# Recognition of a thioredoxin surface by a nanobody

A tryptophan stands just ahead of the Cys-Arg-Pro-Cys motif in the thioredoxin of Dietzia, offering a broad ring against which other side chains can rest. This ring, with nearby loops and a short helix, formed the site for a 112-residue nanobody. All structures and binding outcomes here were computed, and none came from measurement.

Target sequence: MGLFSRRSGASDSRGAQSALPAVTTDDFDQSVIEASHSCPVLVDFWAPWCRPCKAMDPVLAELAARYGDQLRILAVDIQTEPELASRLQILSIPLLTLYRDGTQVASLHGAQPKRAIADLIDSSIANS

Starting nanobody: EVQLVESGGGLVQAGGSLRLSCVASGITIGNNVLAWYRQPPGNERDWVATIYEGDTYYADSVKGRFTVSRDNAKNTLYLQMNSLEPEDTATYYCWDLNNSIWGQGTLVTVSS

Folding the sequences together gives this model.
């Protein structure tokens, strides 16, 4: 049976879920910071109450498929991870933050069209 | 100085009601994203309710019993808690996302 993450309820606010793999406060350093040494990691900071965040879900899912192993796209629900949001000083969402080599290298604030997000990703890959 | 201060907690019997207040100073809460969280004894902090502009959102466990609201003139966030259950026993915190600040908490104890 392959319905592992959906049954856990970790991102289970049925009206506003992200299709991307979820990251918690406890695994952020490993899944994002450490992992960014191997390939870029784009983090989607969102919450179920954020309508523009939900509008970006299909765009981010498409980009994840497009870039494959060149990029990891992960999601943080700041409603369930308020301590991480505080630690990272997340003051507004939607927020997309790109990590490479253990550091934040770029971010996009607010709702963004696919082209803008793709341009950010391409710039990060090209500068490696 | 920037701070959020919760008040209104206390001991209440199951089925009772309480209203919590969170007064902001040094900042204006305006249309910020404001939320209530609670930490039951020995447990992690859980989300309770969020208010953003005119919209409100609730955890399933409190939906229909709790109401979040704000009064911008008093720079205050409220949580009206009705039909309280022993499982609602926790320290309640308010949070302002846009200023990245937590209150100090107010204890609510619901007895059988």
């Amino acid at each position: 049976m392959g319905l592992f993450s959906r049954r856990s309820g970790a991102s289970d606010s049925r009206g506003a879920q992200s299709a991307l793999p979820a990251v918690t406060t406890d695994d952020f350093d490993q899944s994002v910071i450490e992992a960014s040494h191997s390939c870029p990691v784009l983090v989607d900071f969102w919450a179920p109450w954020c309508r523009p965040c939900k509008a970006m879900d299909p765009v981010l899912a498409e980009l994840a498929a497009r870039y494959g192993d060149q990029l990891r796209i992960l999601a943080v629900d700041i409603q369930t991870e308020p301590e991480l949001a505080s630690r990272l000083q997340i003051l507004s969402i939607p927020l997309l933050t790109l990590y490479r080599d253990g550091t934040q290298v770029a971010s996009l604030h607010g709702a963004q069209p696919k082209r803008a997000i793709a341009d950010l990703i391409d710039s990060s890959i090209a500068n490696s | 100085e920037v701070q959020l201060v919760e008040s209104g907690g206390g001991l209440v019997q199951a089925g009772g009601s309480l209203r919590l207040s969170c007064v902001a100073s040094g900042i204006t809460i305006g249309n910020n994203v404001l939320a209530w969280y609670r930490q039951p004894p020995g447990n992690e902090r859980d989300w309770v309710a969020t208010i953003y502009e005119g919209d409100t959102y609730y955890a399933d466990s409190v939906k229909g019993r709790f109401t979040v609201s704000r009064d911008n003139a008093k720079n205050t966030l409220y949580l009206q808690m009705n039909s309280l259950e022993p499982e609602d026993t926790a320290t309640y915190y308010c949070w302002d996302l846009n200023n990245s600040i937590w209150g100090q908490g107010t204890l609510v104890t619901v007895s059988s």

Numbering runs sequentially along each chain rather than following an antibody scheme. Every substitution was made in the binder, and each variant was compared with the working design, the best obtained up to that point.

## The CDR2 rim and the Gln89 edge

At first look, p.Thr50Asp with p.Asp55Thr seemed to hurt predicted binding badly. In CDR2, Thr50 had rested on the target's Trp49, while Asp55 grazed its Arg51. The variant had no reliable pose. A charge beside the indole ring may have been costly, but the two effects could not be separated.

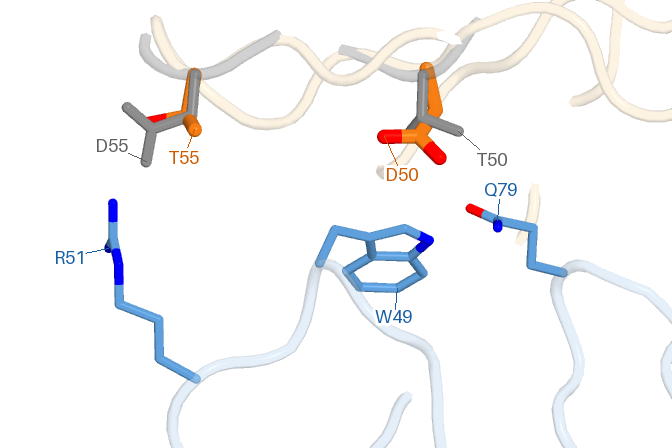
Substitutions p.Thr50Asp and p.Asp55Thr, laid onto the earlier pose near target Trp49, Arg51 and Gln79, with old side chains gray, new ones orange and target residues blue. The close-ups each come from a single predicted structure, whose polar contacts are dashed; a bond that most other predictions lack is treated as absent in the text.

When p.Tyr52Phe and p.Tyr57Trp were made, the binder was predicted to bind worse. Both CDR2 tyrosines had leaned on the target's Trp49. Trp57 kept that contact, but Phe52 only brushed the ring, suggesting that aromatic character alone did not ensure a fit.

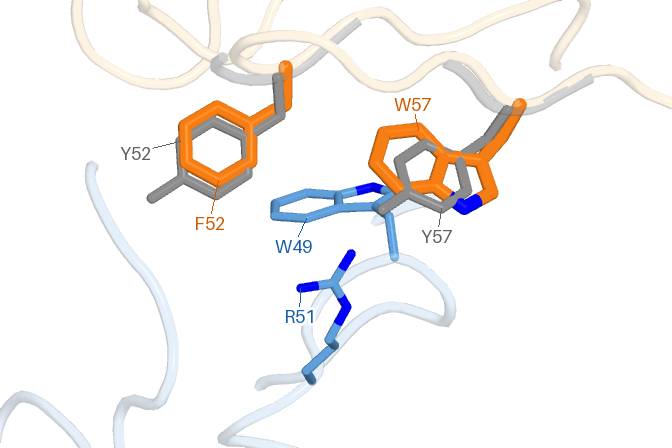
Substitutions p.Tyr52Phe and p.Tyr57Trp beside target Trp49 and Arg51.

Next came p.Ser100Tyr, which greatly weakened modelled binding. Ser100, in CDR3, had hydrogen-bonded to the target's Gln89, and no dependable pose remained after its replacement. The long, rigid ring may have been hard to accommodate.

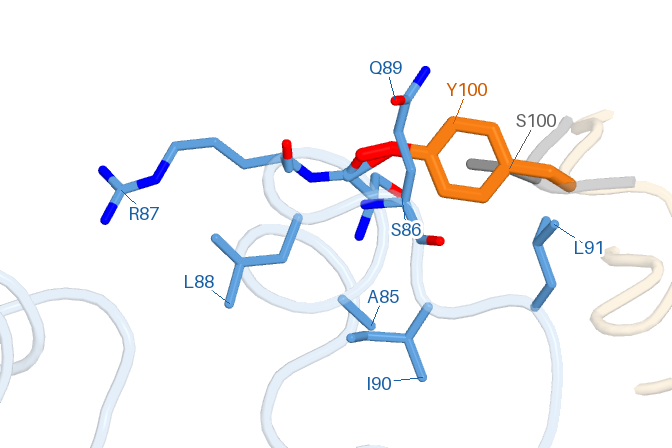
Substitution p.Ser100Tyr beside the target stretch from Ala85 to Leu91.

The verdict on p.Asp55Glu with p.Ser100Asp was a steep deterioration in predicted binding. The light touch on target Arg51 and the bond to Gln89 gave way to an uncertain pose. Position 55 kept its charge, so the new carboxylate near the target's Leu91 was a plausible, though unisolated, cause.

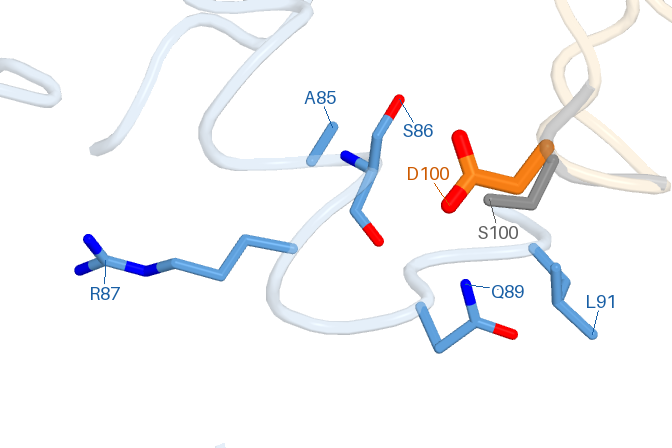
Substitution p.Ser100Asp, laid onto the earlier pose near target Ser86, Gln89 and Leu91.

In this binder, p.Tyr57Phe with p.Ser100Lys sharply reduced expected binding. The original residues had met target Trp49 and Gln89, but the variant could not be placed convincingly. Position 100 perhaps disliked either charge, although both charged residues had arrived with a second substitution. The starting sequence remained the working design.

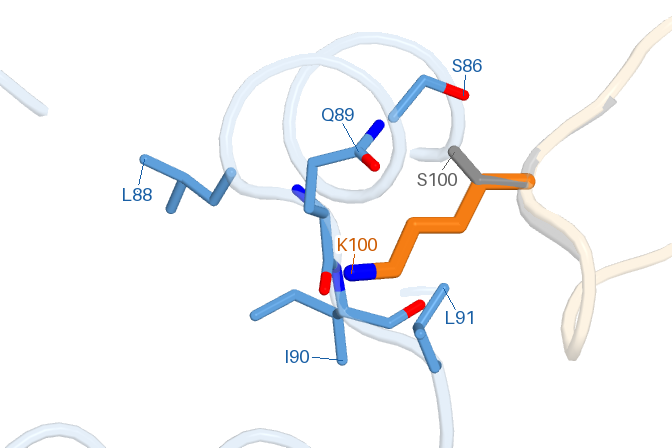
Substitution p.Ser100Lys, laid onto the earlier pose near target Gln89, Ile90 and Leu91.

## CDR3 and the target's loops

With p.Leu97Phe in place, the target was predicted to be engaged better. Leu97 of CDR3 had lain against the target's Trp49 and Ile78. Phenylalanine kept both and reached the loop from Ile90 to Ile93, while the pose shifted and the binder's Trp95 also met Ile78. The broader ring probably covered this largely nonpolar patch more fully. This variant became the working design.

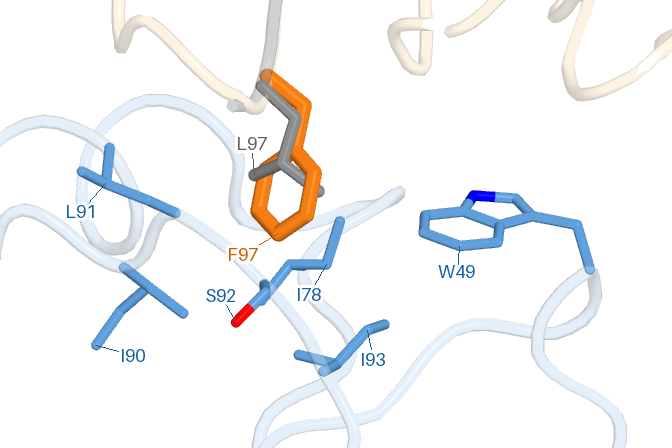
Substitution p.Leu97Phe among target Trp49, Ile78 and Ile90 to Ile93.

On inspection, p.Asn98Arg seemed to hurt modelled binding. Asn98, also in CDR3, had hydrogen-bonded to the backbone of target Leu91, which arginine merely skimmed. A new bond from the binder's Thr50 to target Gln79 apparently did not compensate.

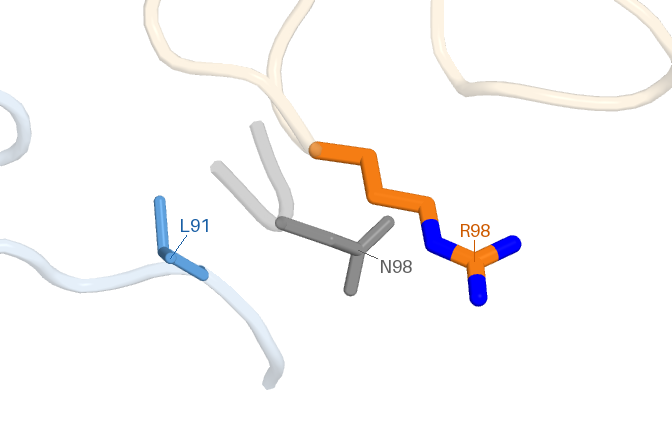
Substitution p.Asn98Arg beside target Leu91.

When p.Thr50Ser was made, the binder was expected to bind far worse. Thr50 had only lightly touched target Trp49 and Gln79, yet removing its methyl group left no trustworthy pose. Such faint contacts did not explain so large a loss.

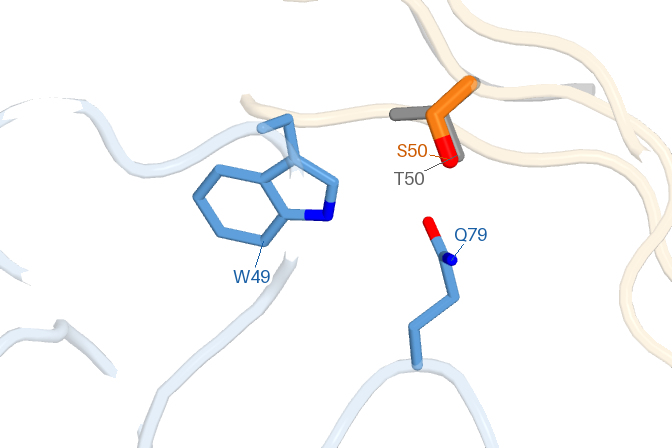
Substitution p.Thr50Ser near target Trp49 and Gln79.

The pairing of p.Asn98Arg and p.Ser100Leu did great harm to predicted binding. Arg98 again lost the backbone bond, while Leu100 traded serine's hydrogen bond for packing against target Gln89, Ile90 and Leu91. The binder's Thr50 and Phe97 gained contact with Gln79, but Phe97 left Ile90 and Leu91, and Trp95 left Ile78. Leucine's new contacts thus seemed to come at its neighbors' expense.

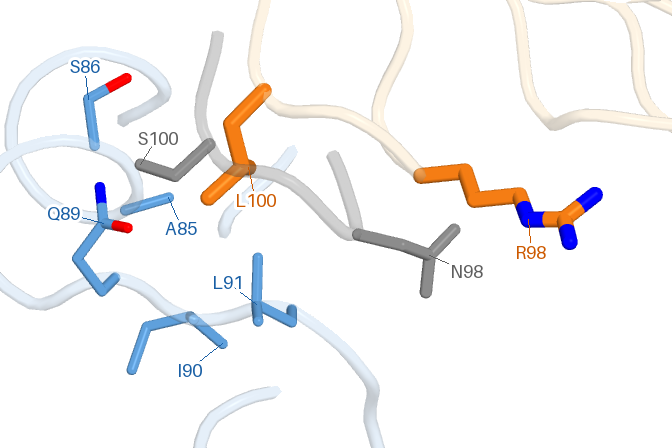
Substitutions p.Asn98Arg and p.Ser100Leu near target Ser86, Gln89, Ile90 and Leu91.

## Around the target's Trp49 and Leu91

The result for p.Val33Pro was a decline in computed binding. This CDR1 position lay against target Trp49 both before and after. The binder's Thr50 settled onto that ring and bonded to Gln79, which Phe97 also reached. However, Phe97 withdrew from target Ile90 and Leu91, and Trp95 from Ile78, losses that may have outweighed the gains.

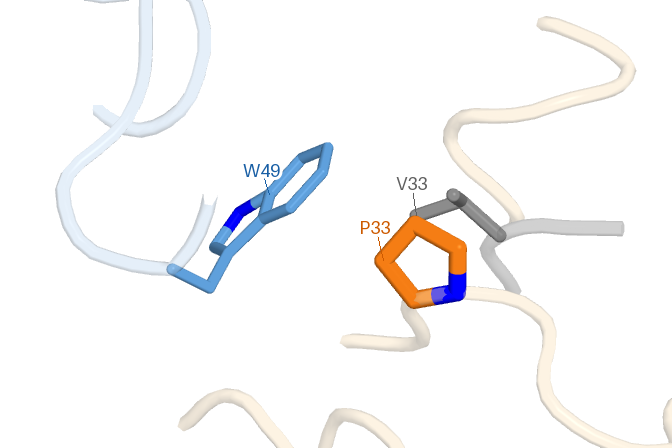
Substitution p.Val33Pro against target Trp49.

In the same binder, p.Val33Pro with p.Ser100Leu boosted predicted binding. Pro33 stayed on target Trp49, and Leu100 exchanged the serine's bond for packing on Gln89, Ile90 and Leu91. The pose shifted, with Thr50 resting on Trp49, and both Thr50 and framework Trp47 bonding to target Gln79. The Phe97 and Trp95 contacts lost with proline alone were lost again, but leucine now covered the loop that Phe97 had vacated. This may explain why leucine helped alongside proline, though it had not alongside Arg98. Both substitutions entered the working design.

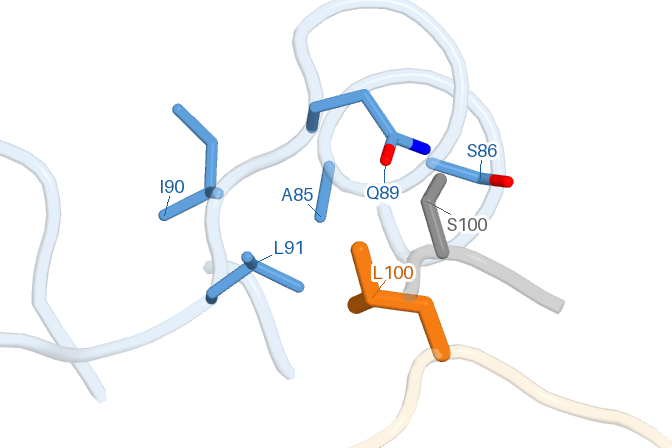
Substitution p.Ser100Leu beside target Ser86, Gln89, Ile90 and Leu91.

With p.Tyr57Ala in place, modelled engagement was far poorer. Tyrosine had flanked target Trp49, whereas alanine made no lasting contact, presumably being too short. The binder's Trp47 also lost its bond to Gln79, and its Glu44 approached the like-charged Asp26 of the target.

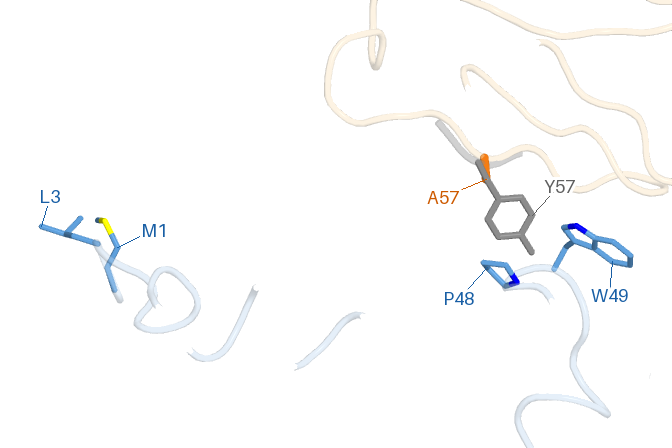
Substitution p.Tyr57Ala with target Met1, Leu3, Pro48 and Trp49.

Taken together, p.Thr50Ser and p.Asn98Arg seemed about neutral for predicted binding. Ser50 kept threonine's bond to target Gln79 but lost its packing on Trp49. Asn98 by now only grazed target Leu91, as did arginine, so there was no backbone bond to forfeit. Each substitution had been unfavorable earlier, which suggested that their costs depended on context. Neither was kept.

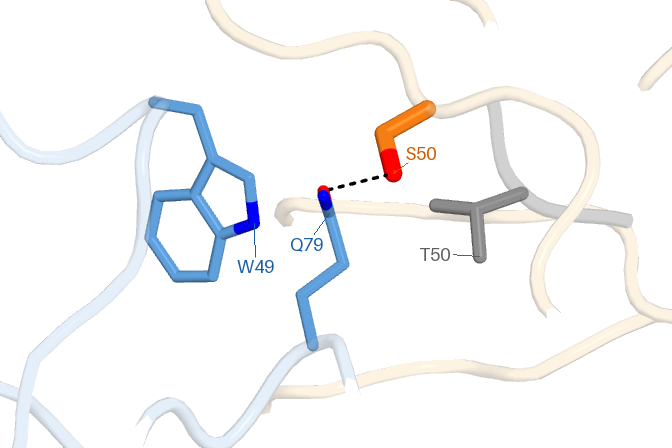
Substitution p.Thr50Ser beside target Trp49 and Gln79.

When p.Tyr58Gly and p.Leu100Ile were made, the binder was predicted to bind less well. Position 58, in CDR2, made no persistent target contact in either form. Isoleucine retained target Leu91 but lost Gln89 and Ile90, and the shifted pose brought the binder's Glu44 near target Asp26. Branching closer to the backbone may have fitted poorly, or glycine may have loosened CDR2.

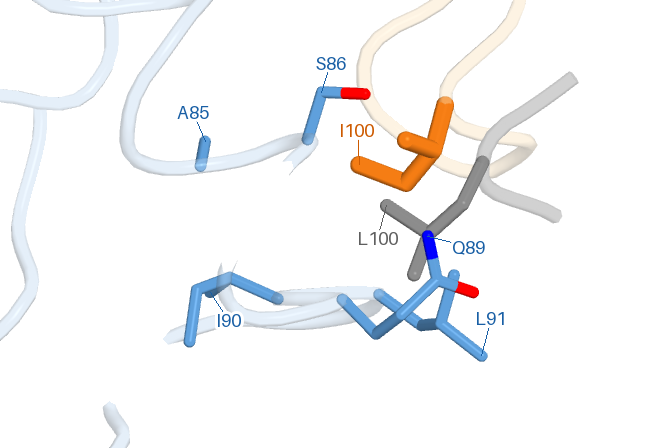
Substitution p.Leu100Ile beside target Ser86, Gln89, Ile90 and Leu91.

Then came p.Pro33Tyr with p.Thr50Leu, which severely hurt expected binding. Both original residues had sat against target Trp49, with Thr50 also bonding to Gln79, and the variant yielded no credible pose. The larger side chains may have crowded the indole, and leucine had no hydroxyl to offer.

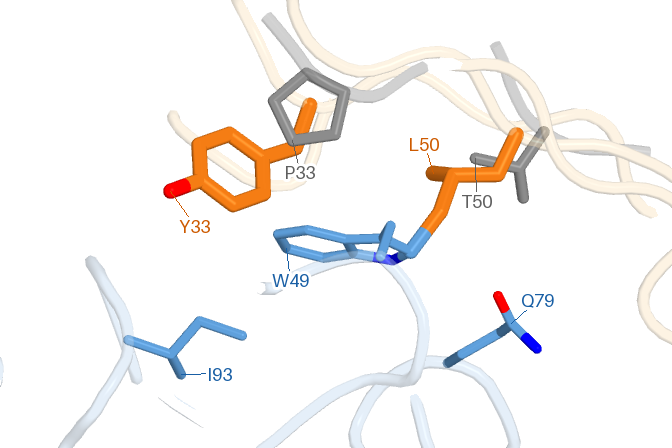
Substitutions p.Pro33Tyr and p.Thr50Leu near target Trp49, Gln79 and Ile93.

The finding for p.Tyr57Ile with p.Asn98Trp was an improvement in predicted binding. Isoleucine preserved tyrosine's contact with target Trp49, so a ring was apparently not essential there. Where Asn98 had scarcely reached Leu91, tryptophan spread across target Trp49, Ile78, Leu91, Ser92 and Ile93. The binder's Leu100 gained Ser86 and released Ile90. Wider nonpolar coverage was a likely explanation, though neither substitution was tested alone. Both were carried forward.

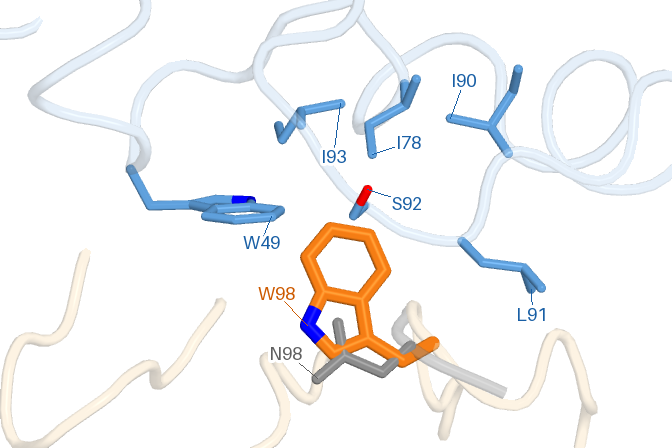
Substitution p.Asn98Trp among target Trp49, Ile78 and Ile90 to Ile93.

## The interface as a whole

The best design combined p.Val33Pro, p.Tyr57Ile, p.Leu97Phe, p.Asn98Trp and p.Ser100Leu. It was predicted to bind far better than the starting nanobody, and its interface was modelled with confidence.

Final sequence: EVQLVESGGGLVQAGGSLRLSCVASGITIGNNPLAWYRQPPGNERDWVATIYEGDTIYADSVKGRFTVSRDNAKNTLYLQMNSLEPEDTATYYCWDFWNLIWGQGTLVTVSS

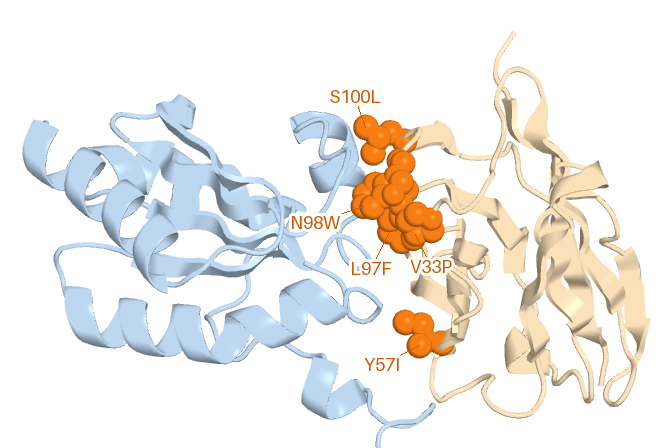
The final complex, with the target pale blue, the binder pale orange and side chains that differ from the start as orange spheres.

The predictions favored enclosing the target's Trp49 with compact binder residues at 33 and 50, tyrosine at 52, and a substantial hydrophobic side chain at 57. In CDR3 they favored large aromatics, Phe97 and Trp98, against Trp49 and Ile78, with the tryptophan extending to Leu91 through Ile93. Leucine suited position 100 when accompanied by Pro33.

Around this core, the binder's Tyr37, Trp47 and Thr50 hydrogen-bonded to target Gln79, its Asp55 formed a salt bridge with Arg51, and its Tyr37, Trp95 and Trp102 rested on Pro82. The predictions disfavored alanine at 57, tyrosine at 100, and combinations that put charge at 50 or 100 or bulk at 33 and 50. Serine at 50 and arginine at 98 were at best tolerated. Above all, they favored side chains that covered the nonpolar surface together, each judged in the company of its neighbors.